Biochemist: How does a nanobody grip β-strands where greasy side chains lie among charged ones? That is the problem posed by this bacterial DUF3224 domain-containing protein.

Target: MMTRKSAFKITHWEEQDNEQWAGGKLTRTLATKEFTGELEGTAALEAIMLRLPGDDGVMSYVGVERIQCAIDGREGTFILTHHAEARRDERQATWKILPGSGTGGLTGIHGSGSITPDHDFILTYAFDEQ

Starting nanobody: QVQLQESGGGLVQAGGSLRLSCKASGIIVIINEMTWYRQAPGKERELVALIFGKDYTYTVDSVKGRFTISRDNVQNTVYLEMNNLKPEDTAVYYCNALDLPPFTGYWGQGTQVTVSS

Co-folded model of the target and the binder:
Amino acid sequence: MMTRKSAFKITHWEEQDNEQWAGGKLTRTLATKEFTGELEGTAALEAIMLRLPGDDGVMSYVGVERIQCAIDGREGTFILTHHAEARRDERQATWKILPGSGTGGLTGIHGSGSITPDHDFILTYAFDEQ
Amino acid sequence: QVQLQESGGGLVQAGGSLRLSCKASGIIVIINEMTWYRQAPGKERELVALIFGKDYTYTVDSVKGRFTISRDNVQNTVYLEMNNLKPEDTAVYYCNALDLPPFTGYWGQGTQVTVSS
């Protein structure tokens, strides 16, 4: 597995339709990103955000992010799926490269992603043997 | 890195009002939840109010109706409007920001609120 680091910035963040009821708040969120560094490119994320009520209410989101990039001399796209939950001091997040989603020079890509506390994007990836 | 700066604290007579501000600055981030906490001398830090996203709010019962949390449209500054202040509201008030993703939490250094009788 190879590990690559990139800086990024959010270029657009929009809360769309939301629903608020006694059980919390759900929102649809659209975001776009620009990456610079070892991965260079752009991304579009569509997510559904949840906040349960109260001081220790769960926050959670699921999302699908299309990344278009150049990395290690290869160009193409892939899908990164997001799932995260936060409760008080507990945080769990999983960002996975969706197997089969790679295009062009990224065909066969698999692995995972993360964001550091300094907001750097870390991609850990390999290619299928076929 | 995210940096948080609280302001607006001070000395006020009981029944008075203050407005606290918490400004987030630093690296370009999206802060999804902002929370005000307070800590009175000899007590543990307690939650006061939070705002999630642009308009979902929660306020604890002890200050409900007196304190209001709000956020400006650019989501870089969060306010705590404190009305009808009581001596038991005397505390250091801290803001906490929870960024998404990866849900990294940040704390400000605090601002003193003192309510005299």

Structural biologist: The structures and binding effects here are all computed, not measured. Numbering runs sequentially along each chain, without an antibody scheme. Mutations are always in the nanobody, and each mutant faces the incumbent, the best design so far.

Biochemist: What about Phe52→Ile? This CDR2 ring lies against target Leu50, Arg51 and Met59.

Structural biologist: It ranks far worse, with no reliable binding mode. Isoleucine keeps the hydrophobicity, so the flat ring probably matters.

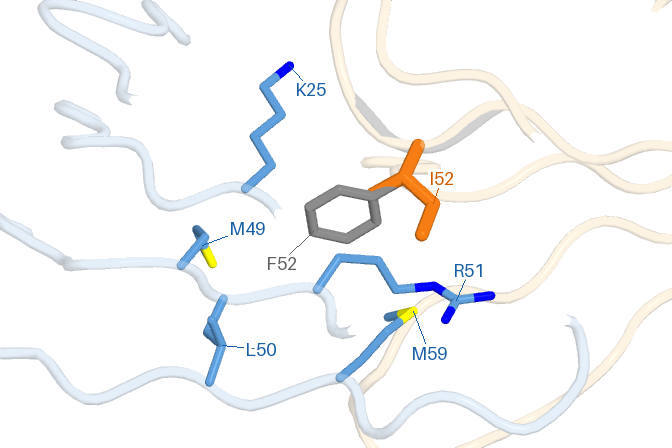
Phe52→Ile, overlaid on the earlier pose near target Leu50, Arg51 and Met59, with the old side chain gray, the new orange and the target blue. Each close-up shows one of several predicted models, with close polar atoms joined by dashes; a bond that most other predictions lack is treated as absent in the text.

Biochemist: And Phe52→Glu/Leu98→Trp? Leu98, in CDR3, shares target Met59 with that ring.

Structural biologist: Also far worse, and the placement is uncertain. Glutamate might pair with target Arg51, but it sacrifices the ring, and tryptophan may crowd its neighbors.

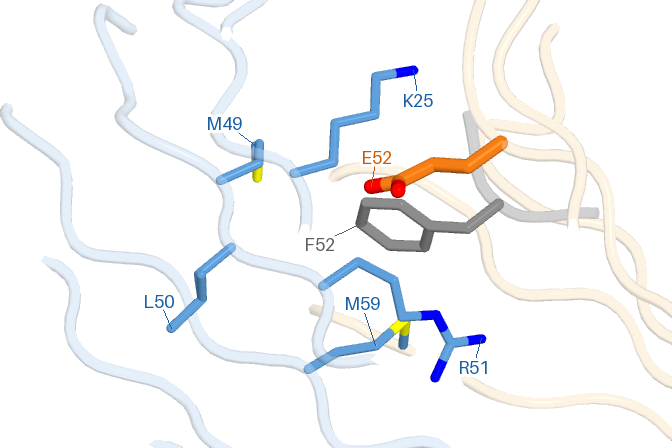
Phe52→Glu beside target Leu50, Arg51 and Met59.

Biochemist: Tyr56, in CDR2, rests on target Gln20, Lys25 and Arg51. What does Tyr56→Ile do?

Structural biologist: The mutant ranks worse and has no dependable pose. A ring presumably covers those long side chains better.

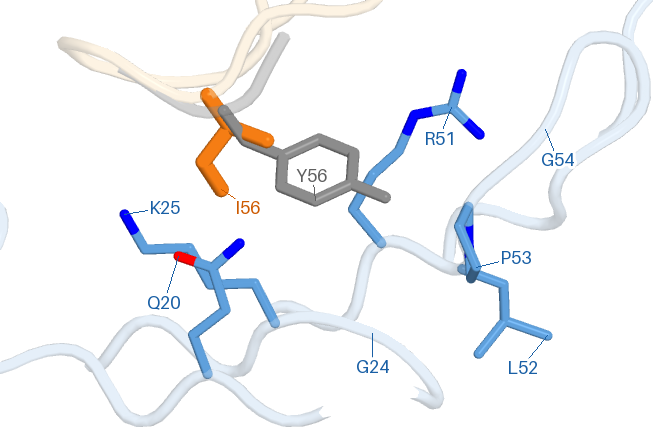
Tyr56→Ile near target Gln20, Lys25 and Arg51.

Biochemist: Take Gly53→Tyr/Pro102→Lys/Phe103→Tyr. Gly53 grazes target Glu15, Pro102 meets target Trp95 and Ile115, and Phe103 nestles among target Met59, Tyr61, Ala84, Glu85, Ala86 and Arg91.

Structural biologist: Together they rank far worse, without a settled pose. Adding charge or a hydroxyl in greasy surroundings could be costly, but the culprit is unclear.

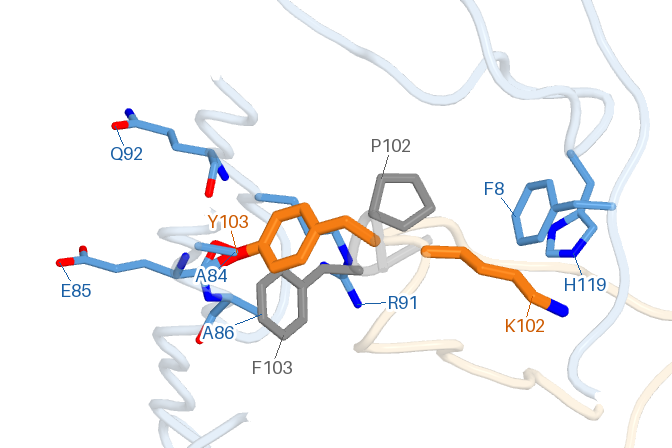
Phe103→Tyr/Pro102→Lys with target Phe8, Ala84, Ala86 and Arg91.

Biochemist: What of Pro101→Met? That CDR3 proline touches target Tyr61 and Trp95.

Structural biologist: It ranks far better and becomes the incumbent. Methionine reaches target Phe8, Lys33 and Ile115, while binder Val29 gains target Phe8 and Ile10. The long, flexible chain probably fills hydrophobic space beyond proline's reach.

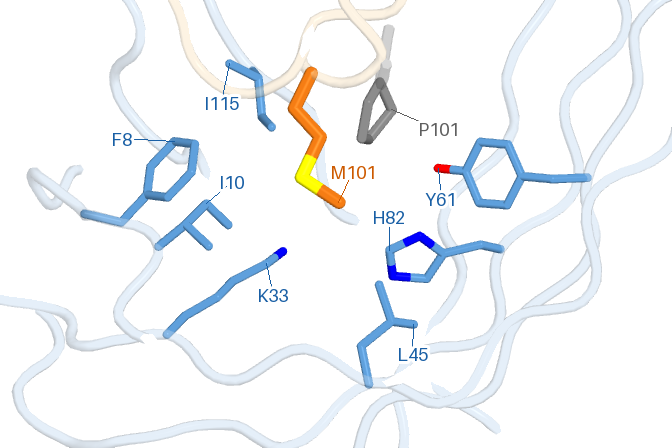
Pro101→Met among target Phe8, Lys33 and Ile115.

Biochemist: In CDR1, Ile30 leans on target Trp13, and Glu33 forms a salt bridge with target Arg51. How does Ile30→Tyr/Glu33→Tyr fare?

Structural biologist: Far worse, with no trustworthy placement. Losing the charge pair is a plausible cause, though bulk at 30 could contribute.

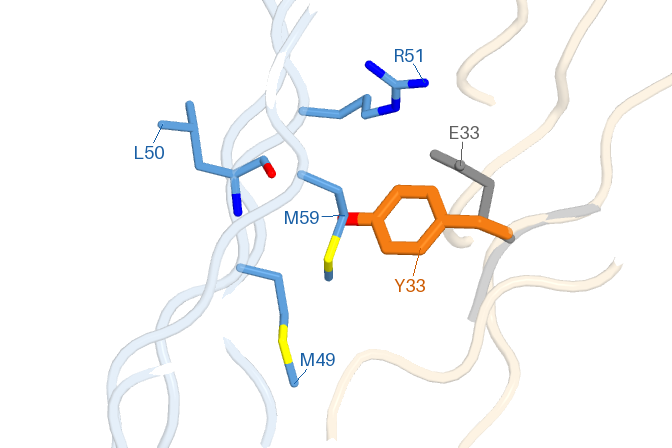
Glu33→Tyr overlaid on the earlier pose by target Arg51 and Met59.

Biochemist: Consider Leu50→Asp/Tyr58→Val/Phe103→Met. Binder Leu50 touches target Arg51, Tyr58 covers target Pro53 and Gly54, and Phe103 occupies its pocket around target Ala84.

Structural biologist: That ranks far worse. Aspartate gains a salt bridge to target Arg51, but valine only skims the surface, and Met103 loses target Met59 and Tyr61. The charge pair apparently cannot offset the lost packing.

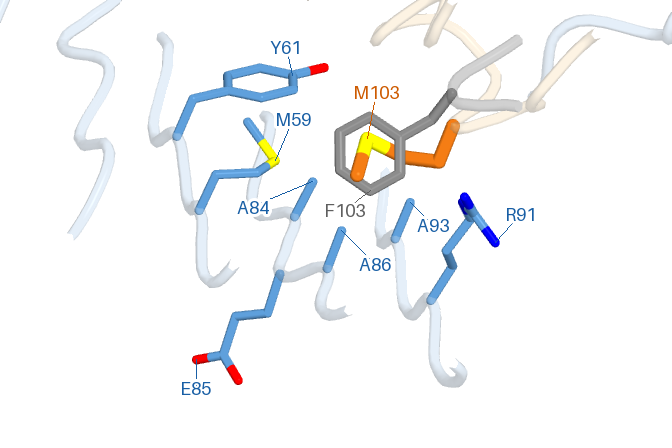
Phe103→Met near target Met59, Tyr61, Ala84 and Arg91.

Biochemist: Ile31, in CDR1, has no persistent target contact. What happens with Ile31→Gly?

Structural biologist: The ranking is far worse. Glycine brushes target Trp13 and the pose shifts: binder Val29 loses target Phe8, Ile10 and His119, while binder Val2 and Gly26 engage that histidine. Isoleucine may help shape the loop.

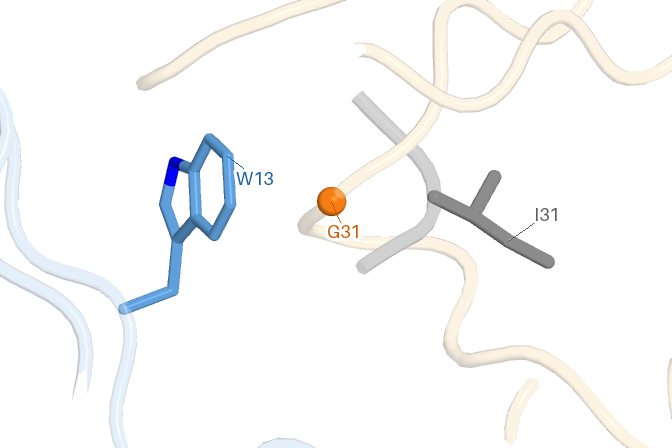
Ile31→Gly near target Trp13, with the old binder overlaid on the new pose.

Biochemist: And Ile31→Gly/Phe52→Tyr/Pro102→Gly? In the incumbent, Ile31 lacks a steady partner, Phe52 spans target Lys25, Met49, Leu50, Arg51 and Met59, and Pro102 touches target Ile115.

Structural biologist: This one ranks better, and all three carry forward. The pose shifts, Tyr52 retains target Lys25, Arg51 and Met59, and Gly102's backbone hydrogen-bonds to target Tyr61. Gly31, skimming target Trp13, does badly alone, so its companions seem to compensate, perhaps by letting CDR3 settle differently.

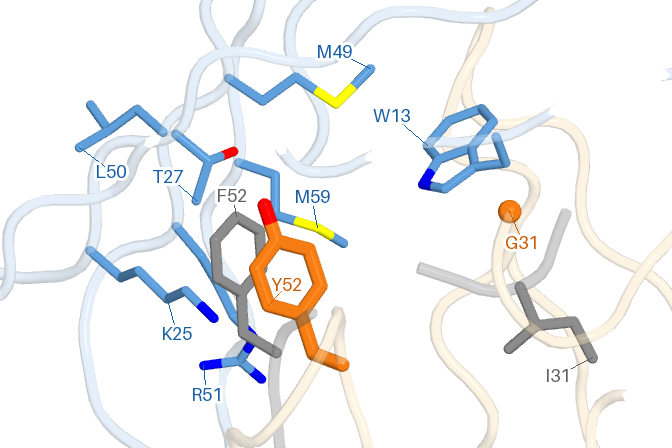
Phe52→Tyr/Ile31→Gly with target Trp13, Lys25, Arg51 and Met59.

Biochemist: How about Gly26→Ala/Ile28→Val/Phe103→Ile? Gly26 makes a backbone hydrogen bond to target His119, Ile28 meets target Ile10, and Phe103 fills its pocket.

Structural biologist: They rank far worse. Both CDR1 contacts survive, but Ile103 holds only target Arg91, and binder Gly102 loses its hydrogen bond. Suspicion falls on the missing ring, though it isn't isolated.

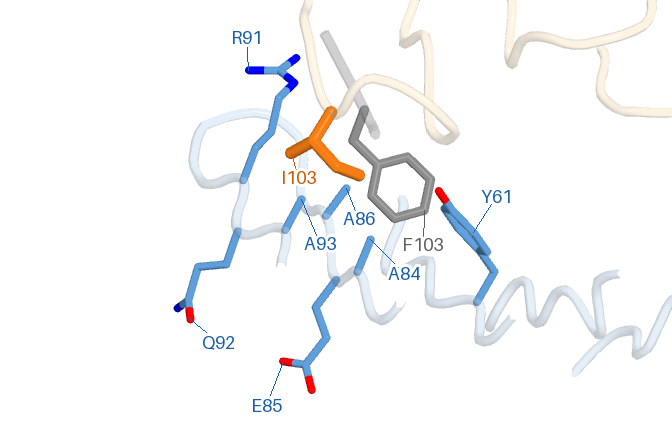
Phe103→Ile beside target Tyr61, Ala84, Ala86 and Arg91.

Biochemist: Gly53 still only grazes target Glu15, and Asp99, in CDR3, hydrogen-bonds to target His119. What comes of Gly53→Lys/Asp99→Thr?

Structural biologist: The pair ranks better, making a new incumbent. Lysine stretches along target Glu15, Lys25 and Met49 and hydrogen-bonds to target Thr27 and Thr29, while Thr99 gives up the histidine bond. Lysine's greasy stem and polar tip seem suited to this patch, but the credit can't be separated.

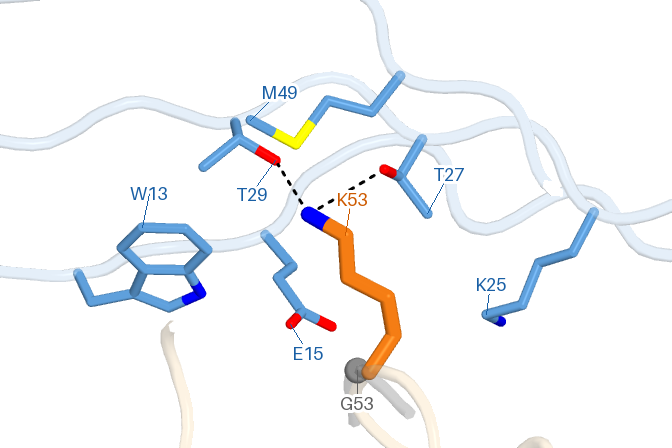
Gly53→Lys among target Glu15, Lys25, Thr27, Thr29 and Met49.

Biochemist: And Phe103→Leu alone, in the pocket running from target Met59 and Tyr61 to Arg91?

Structural biologist: It ranks worse. Leucine keeps target Met59, Ala84, Glu85 and Ala86 but loses Tyr61 and Arg91, suggesting it is too small to span the pocket.

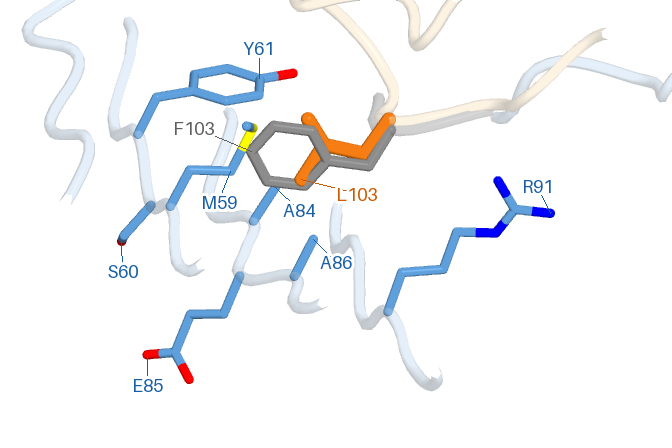
Phe103→Leu with target Met59, Tyr61, Ala86 and Arg91.

Biochemist: Leu100, in CDR3, sits against target Trp13 and Met49. What about Leu100→Ile?

Structural biologist: Far worse, although isoleucine touches the same residues. The contacts don't explain it; branching nearer the backbone might strain the loop.

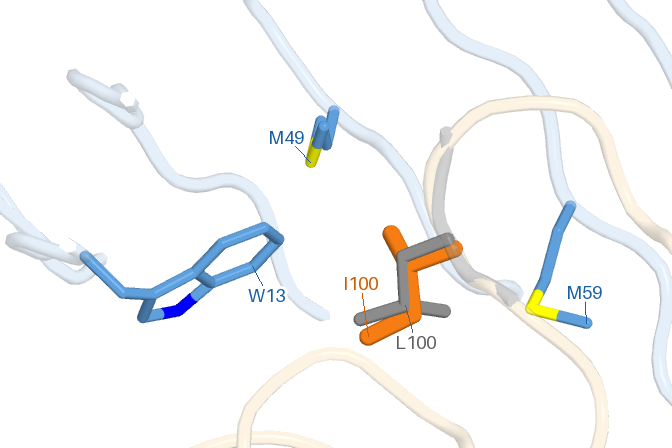
Leu100→Ile by target Trp13, Met49 and Met59.

Biochemist: Take Gly26→Leu/Glu33→Tyr/Tyr52→Trp. Gly26 bonds to target His119, Glu33 pairs with target Arg51, and Tyr52 covers target Lys25, Arg51 and Met59.

Structural biologist: This mutant ranks far worse and cannot be placed reliably. The salt bridge is again removed, and any of the larger side chains could crowd the interface.

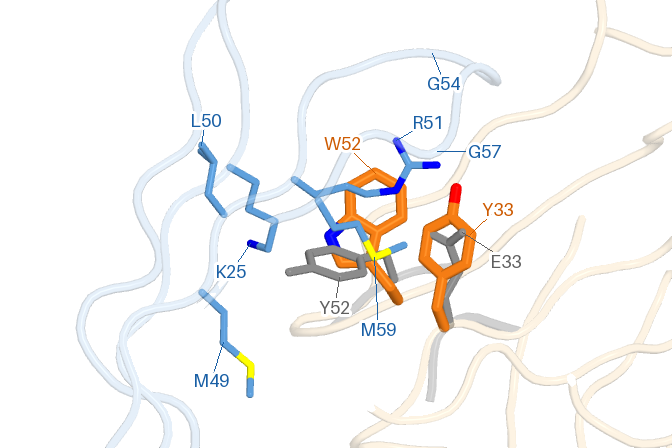
Tyr52→Trp/Glu33→Tyr overlaid on the earlier pose near target Lys25, Arg51 and Met59.

Biochemist: What about Lys54→Pro/Tyr106→Gly? Lys54 makes a backbone hydrogen bond to target Glu15; Tyr106 touches target His119 and hydrogen-bonds to target Pro117's backbone.

Structural biologist: A far worse ranking, with an uncertain pose. Proline lacks a backbone NH and glycine a side chain, so both anchors may be lost.

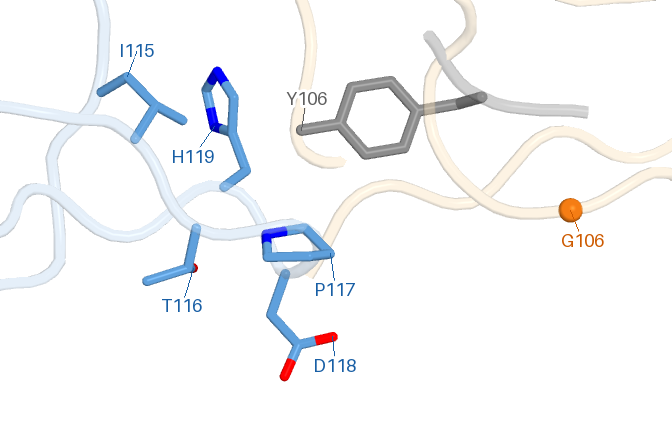
Tyr106→Gly overlaid on the earlier pose beside target Pro117 and His119.

Biochemist: And Ile30→Trp, where isoleucine rests on target Trp13?

Structural biologist: It ranks far worse. The pose shifts, tryptophan finds no lasting partner, and binder Tyr52 loses target Met59. As with tyrosine here, a large ring may not fit.

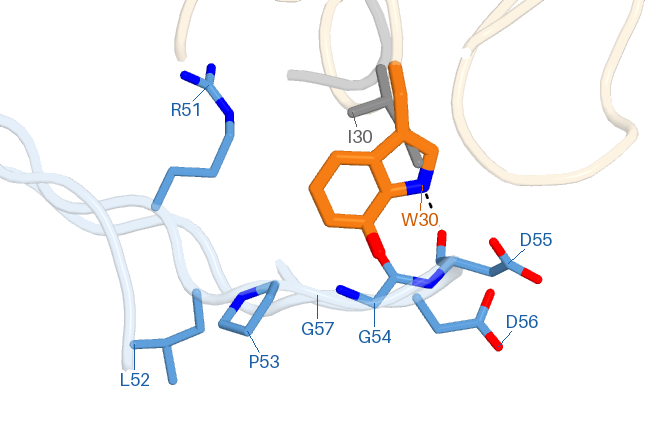
Ile30→Trp with target Arg51, Pro53 and Asp55 drawn, the old binder overlaid on the new pose.

Biochemist: Which design is best overall?

Structural biologist: The one carrying Ile31→Gly/Phe52→Tyr/Gly53→Lys/Asp99→Thr/Pro101→Met/Pro102→Gly. It ranks far better than the start, with a confidently predicted interface.

Its sequence: QVQLQESGGGLVQAGGSLRLSCKASGIIVIGNEMTWYRQAPGKERELVALIYKKDYTYTVDSVKGRFTISRDNVQNTVYLEMNNLKPEDTAVYYCNALTLMGFTGYWGQGTQVTVSS

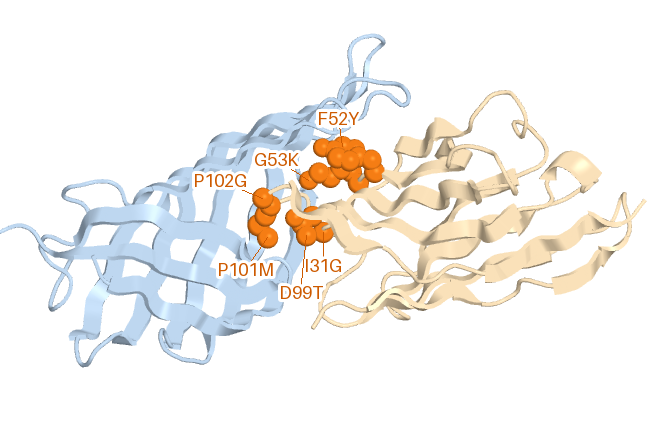
The final complex, target pale blue and nanobody pale orange, with side chains that differ from the start as orange spheres.

Biochemist: So what does this target want?

Structural biologist: The predictions favor closely fitted hydrophobics in CDR3: leucine at 100 against target Trp13 and Met49, methionine at 101 now reaching target Ile10, Trp13, Ala31, Lys33 and Leu45, and phenylalanine at 103 between target Tyr61 and Arg91. Around target Arg51, they favor phenylalanine or tyrosine at 52, tyrosine at 56 and probably glutamate at 33. Lysine at 53 and glycine at 102 add hydrogen bonds, though their support comes only from combinations. They disfavor aliphatic replacements for those rings, large aromatics at 30, isoleucine at 100, and glycine at 31 without its companion mutations.